Researcher: The target is the cytochrome cbb3 oxidase maturation protein CcoH from Flavobacteriaceae.

Target sequence: MVMVVTMLADKGFDHDMVTTEYYKKELLFQQEIDAEQNAKNLGEIKGMKTTTGWAIEFPESIKETEFKGTVSLYRPSDKQLDFDLPIVLSGKYLLIPDNRLTDGRWDILITGTVDGQPFKYKESIIY

Starting minibinder: SDEEEERELEIAIAASKSAIANVKIEIKEVKAKGGDKDREKELKEELKTLKKMLKELEKELKALQ

Modelled complex:
């Protein structure tokens, strides 16, 4: 891991606070990269439209009992429609019900852990 | 093909069971927080719709087999 330290202009601001926020931002970014890589290592996650909504198929390597987390749905055009669902799989599938989705763009974020390891998956769709 | 239609129904059925379980959890959470009767009503109606759709999907799958 490479830590990036930036030099800041001397304007009388609390230099340590600004440096701390930058370092924190870098750590969160690195955690996201690791979580996304772990998801890729576990296998392919596939989304598909069904008659009942948007189904997400999880790879066989992910055991339902080892997976804990949340599915977040973001509607860029209307954030009041944003919602979360717990991850509860049935036969390796998760459904986002049709009645929760308006036509257009949705950003889907799946976060959590598989057997204690961080997991992150992102998908943008046009529903 | 009949094989492709059967597979699509099996996926929709499994996915619908996931949605039913999720909505049940959401209802429990809303009840635990209290005070949002409109949200609870919406979730209960969604649960009813999902259960009806699941039964229709299972009937359709049986007709193919």

Modeller: Every structure and binding outcome here is computed, not measured.

Researcher: Take binder swaps A12R, V23A, E46A and M53F. E46 bonds to target N99 and R100, M53 rests on target T52, and the others make only glancing contact. Where does this mutant stand against the start?

Modeller: Far behind in predicted binding, with no reliable pose. Losing E46's salt bridge may contribute, but four swaps share the blame.

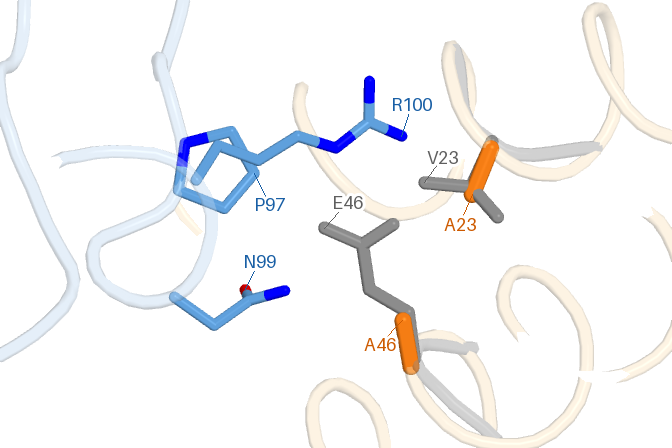
E46A and V23A overlaid on the starting pose near target N99 and R100, with old side chains gray, new ones orange and target residues blue. These views use one predicted model apiece and draw its polar contacts as dashes; the text follows the consensus of the predictions, so the two can differ.

Researcher: S16 hydrogen-bonds to target T52, and N22 to the target's P86 backbone. Are S16L and N22I together neutral?

Modeller: No, they bring a large predicted gain and give us the current lead. L16 packs against target T52 and L95, and I22 against L85, P86 and V88. Covering these nonpolar surfaces probably outweighs the lost hydrogen bonds.

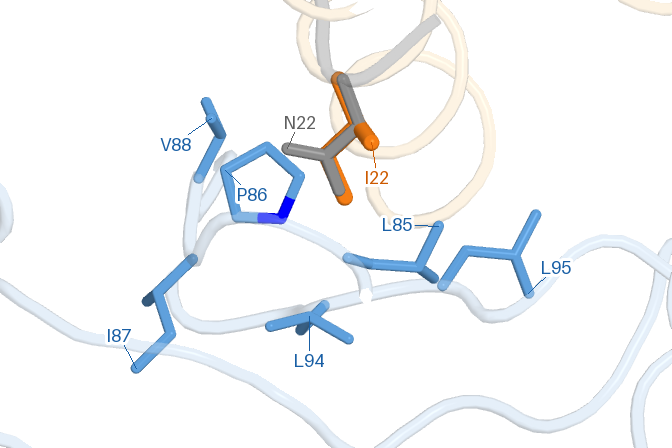
N22I beside target L85, P86 and V88.

Researcher: Neither A12 nor E29 holds a steady target contact. Do A12E and E29R weaken the interaction?

Modeller: No, it is predicted to tighten, and both carry forward. E12 lies against target T50 and hydrogen-bonds to T51, while R29 reaches P86. Either may help by extending the interface.

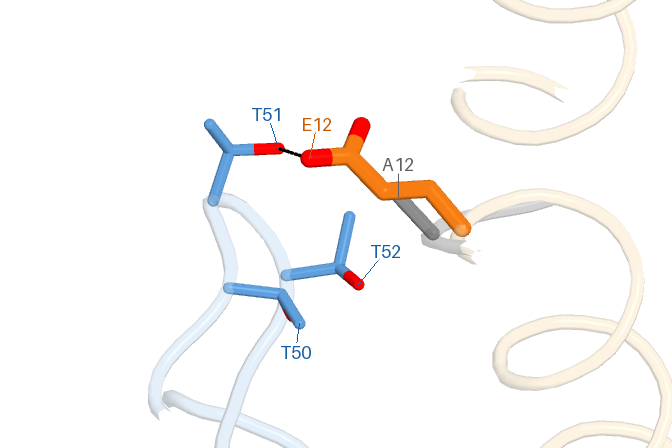
A12E beside target T50, T51 and T52.

Researcher: Binder I11, A15 and A21 touch target Y93, L95 and V88 respectively, and L43 grazes R100. Where do I11S, A15V, A21D and L43Y leave us?

Modeller: Far behind the current lead in the predictions, without a dependable pose. Serine and aspartate suit nonpolar partners poorly, and valine may crowd target L95.

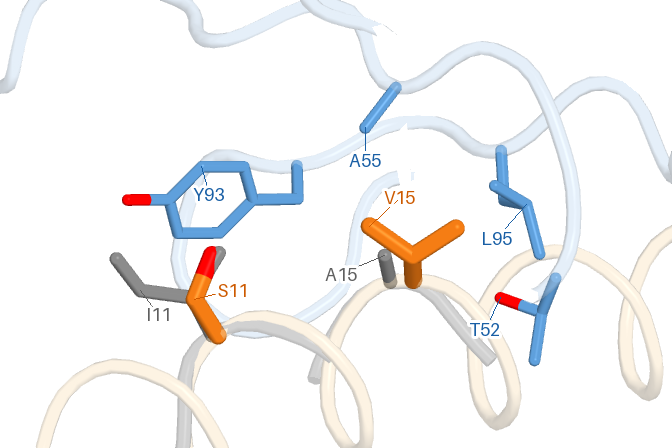
A15V and I11S overlaid on the lead's pose near target Y93 and L95.

Researcher: A14's backbone bonds to target S90, L16 touches T52, and I22 and I25 share P86. Is combining A14L, L16T, I22A and I25V neutral?

Modeller: Yes, about neutral as modelled, so the lead stays. L14 adds packing on target S90, G91 and Y93, and T16 hydrogen-bonds to T52, but A22 loses V88. Gains and losses may cancel.

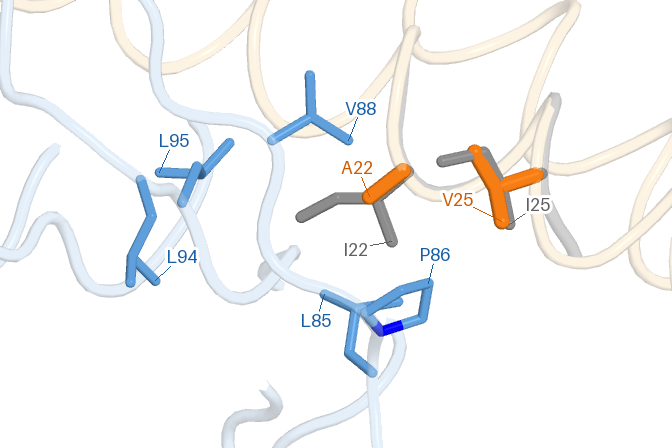
I22A and I25V near target L85, P86 and V88.

Researcher: A14 has that backbone bond, and E46 engages target N99 and R100. Do A14H and E46N weaken binding?

Modeller: Yes, greatly, by prediction. H14 packs on the same residues as leucine did. N46 still bonds to target N99 but loses the R100 salt bridge, the likelier cause, though neither swap is isolated.

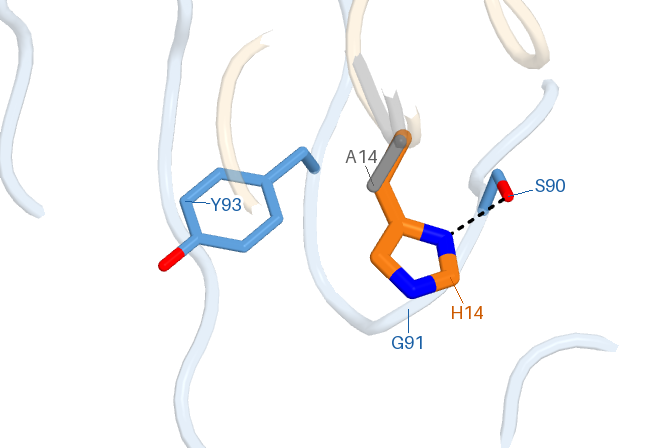
A14H beside target S90, G91 and Y93.

Researcher: Consider E8Q, A14Y, K17R and M53S. Besides A14's backbone bond, these residues at most brush the target. Where does this mutant stand?

Modeller: Ahead in predicted binding, so all four join the current lead. Y14 keeps the bond and covers target S90, G91 and Y93, while binder I22 gains target L94. The ring plausibly helps, since the other three remain marginal, but its share is uncertain.

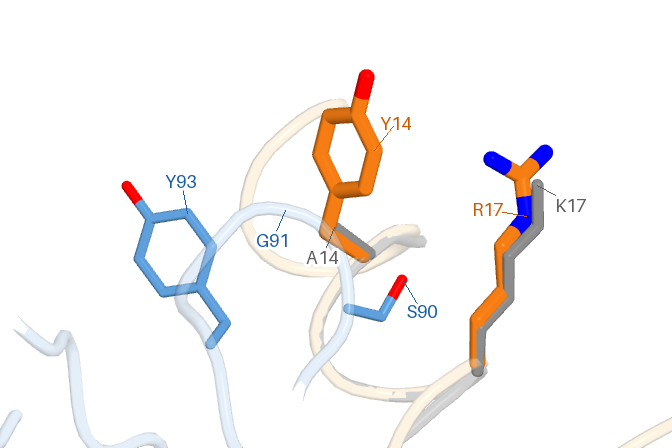
A14Y and K17R near target S90, G91 and Y93.

Researcher: L16 sits on target T52 and L95, and E46 still pairs with R100. Is L16I with E46Y neutral?

Modeller: No, it is predicted to be very detrimental. I16 keeps both partners, and Y46 contacts target P97 and N99. However, the target's R100 loses its salt bridges to both binder positions 26 and 46, which added packing apparently cannot replace.

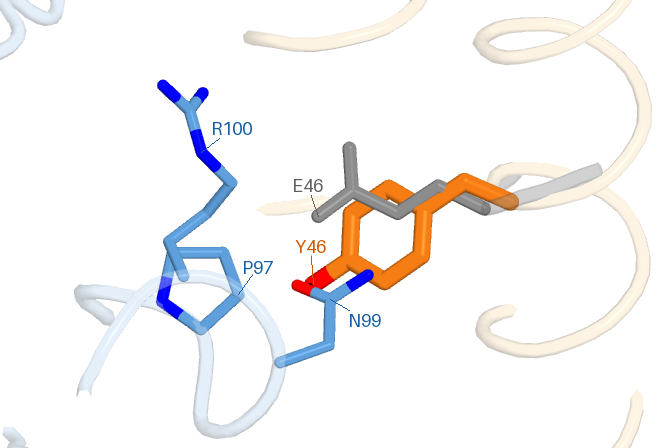
E46Y near target P97, N99 and R100.

Researcher: S18 bonds to the target backbone at V88 and L95, and I22 packs on L85, P86, V88 and L94. Do S18Y and I22Q weaken the interaction?

Modeller: Yes, sharply in the predictions, and no convincing pose emerges. Tyrosine probably cannot fit serine's space, and glutamine brings a polar group into a greasy patch.

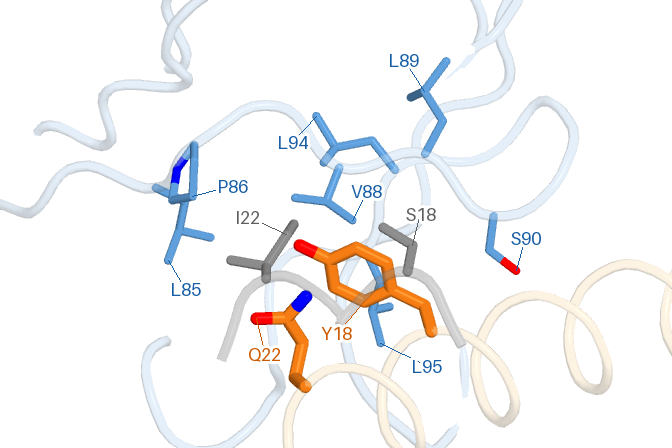
S18Y and I22Q overlaid on the lead's pose near target V88, L94 and L95.

Researcher: I22 fills that patch, and E26 forms a salt bridge with target R100. How does I22V with E26F compare?

Modeller: It is predicted to fall behind. V22 loses target L94, and F26 trades the salt bridge for packing on L85, P86 and R100. Binder S18 also loses its bond to target L95. The ring seemingly cannot repay these losses.

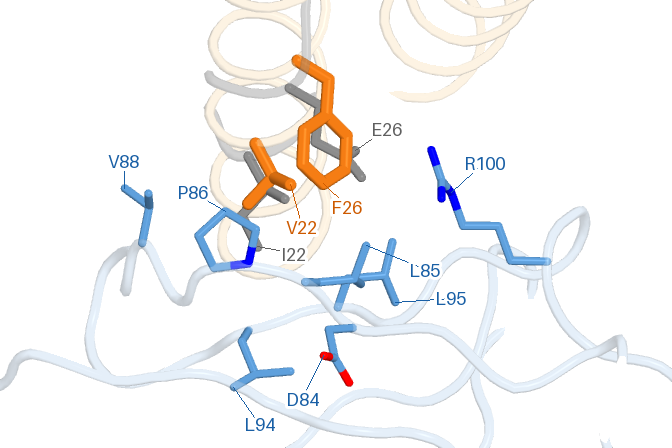
I22V and E26F near target L85, P86, L94 and R100.

Researcher: Y14 covers target S90, G91 and Y93, while V23 skims R100. Are Y14F and V23I neutral?

Modeller: Yes, essentially, as computed, and the lead is unchanged. Binder I22 slips off target L94, but F14 retains tyrosine's contacts, suggesting the hydroxyl is dispensable.

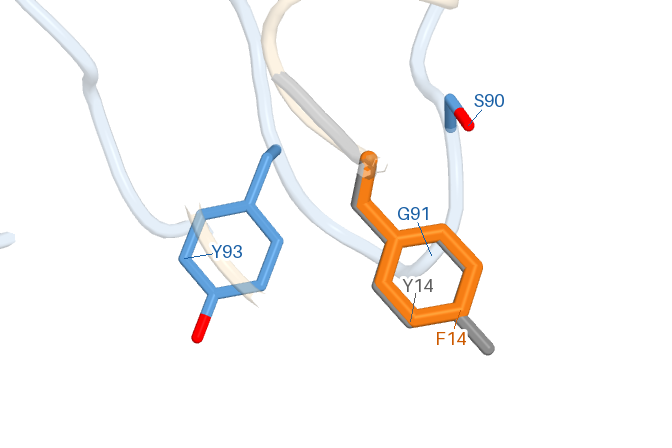
Y14F beside target S90, G91 and Y93.

Researcher: S18 holds the target backbone, and V23 hardly meets R100. Do S18K and V23Q weaken binding?

Modeller: Yes, the predicted loss is large, with no trustworthy pose. Position 23 is peripheral, so I suspect the long, charged lysine in serine's tight site.

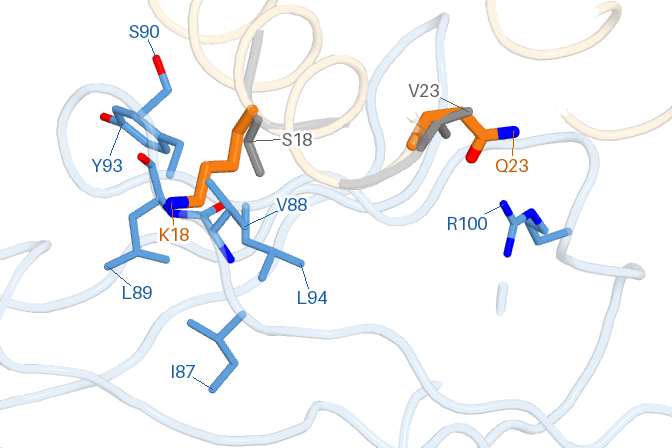
S18K and V23Q overlaid on the lead's pose near target V88, L94 and R100.

Researcher: A15 touches target L95, S18 its backbone, I25 P86, and E46 N99 and R100. Where do A15S, S18D, I25V and E46P land?

Modeller: Far behind in predicted binding, lacking a settled pose. Aspartate may bury a charge, while proline removes an acid and could disrupt the binder's second helix.

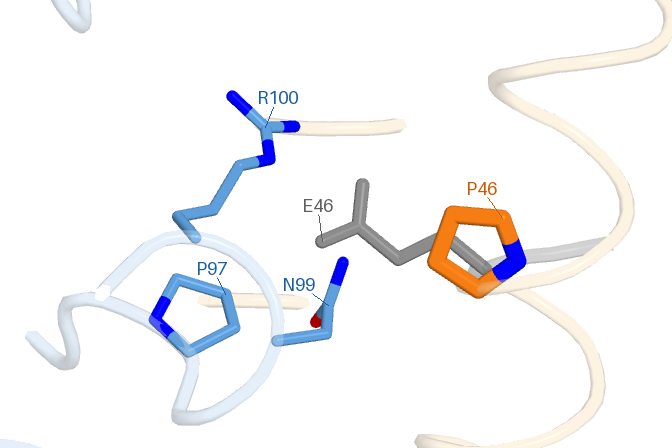
E46P overlaid on the lead's pose near target P97, N99 and R100.

Researcher: L16 and I22 supply nonpolar packing, E26 pairs with target R100, and L43 grazes it. Is combining L16V, I22A, E26K and L43S neutral?

Modeller: No, it is heavily detrimental as modelled. V16 loses target L95, A22 keeps only P86, and K26 puts positive charge beside R100. I22A appeared in a neutral mutant, so charge repulsion is a likely contributor.

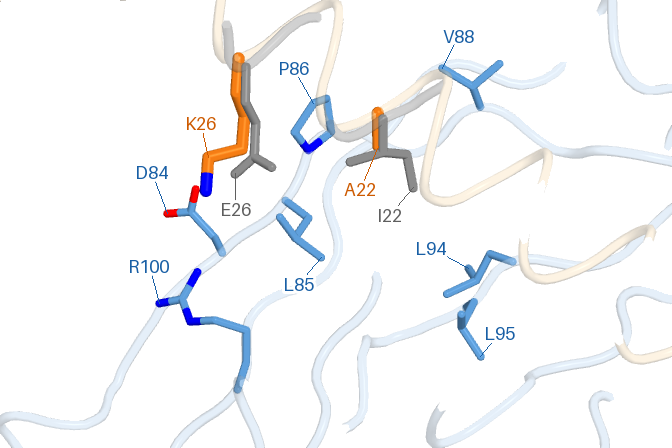
I22A and E26K near target P86, V88 and R100.

Researcher: Q8 brushes target M48, E12 engages T50 and T51, and S18 and I22 flank V88. Do Q8E, E12D, S18N and I22S weaken the interaction?

Modeller: Yes, severely by prediction, leaving no credible pose. Even asparagine may be too large at 18, though serine at 22 also sacrifices nonpolar packing.

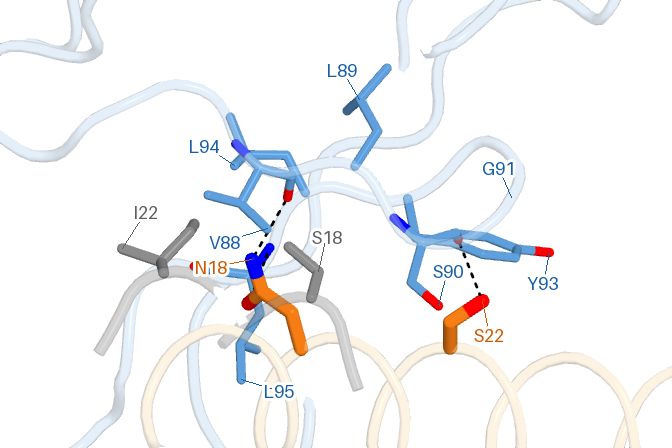
S18N and I22S overlaid on the lead's pose near target V88, L94 and L95.

Researcher: L16 contacts target T52 and L95, and L43 only skirts R100. Where does L16V with L43F stand?

Modeller: About level in predicted binding, so neither is adopted. V16 loses target L95, F43 stays marginal, and binder E46 gains target P97. Position 16 appears to tolerate a smaller side chain.

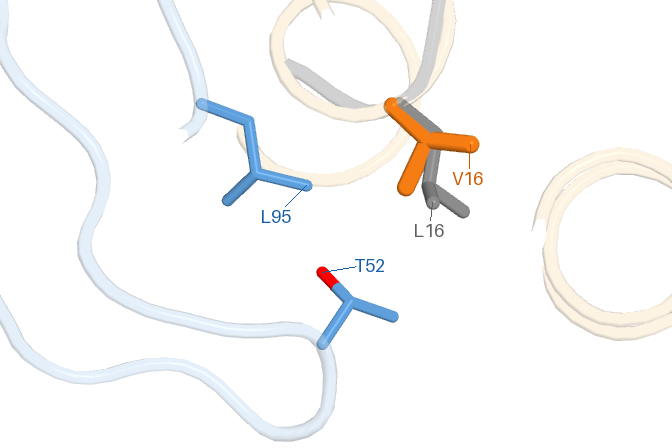
L16V beside target T52 and L95.

Researcher: Which design is best overall, and what does this target want?

Modeller: The best carries E8Q, A12E, A14Y, S16L, K17R, N22I, E29R and M53S. It is predicted to bind far better than the start, with a confidently modelled interface, although R29's contact does not persist.

Final sequence: SDEEEERQLEIEIYALRSAIAIVKIEIKRVKAKGGDKDREKELKEELKTLKKSLKELEKELKALQ

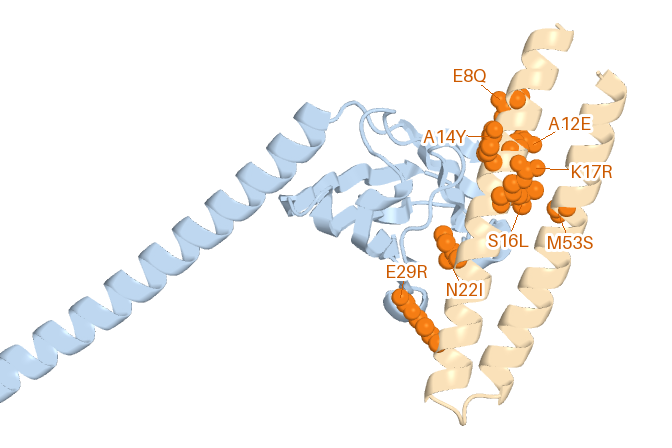
The final complex, with the target pale blue, the binder pale orange and side chains changed from the start as orange spheres.

Modeller: The predictions favor a nonpolar face on the binder's first helix, laid against the target's strands and loops. I11 meets target M48 and Y93; A15, L16 and A19 meet L95; and A21, I22 and I25 cover L85, P86 and V88. An aromatic ring at binder position 14 suits target S90, G91 and Y93.

They also favor a few well-placed polar groups: binder S18 bonding to the target backbone, E12 reaching target T51, and acids at binder positions 26 and 46 facing target R100. Every mutant replacing S18, E26 or E46 fares worse, though always alongside other swaps. The changes to avoid, on these predictions, are larger side chains at 18, polar ones at 22, and removing or reversing the negative charge facing the target's R100.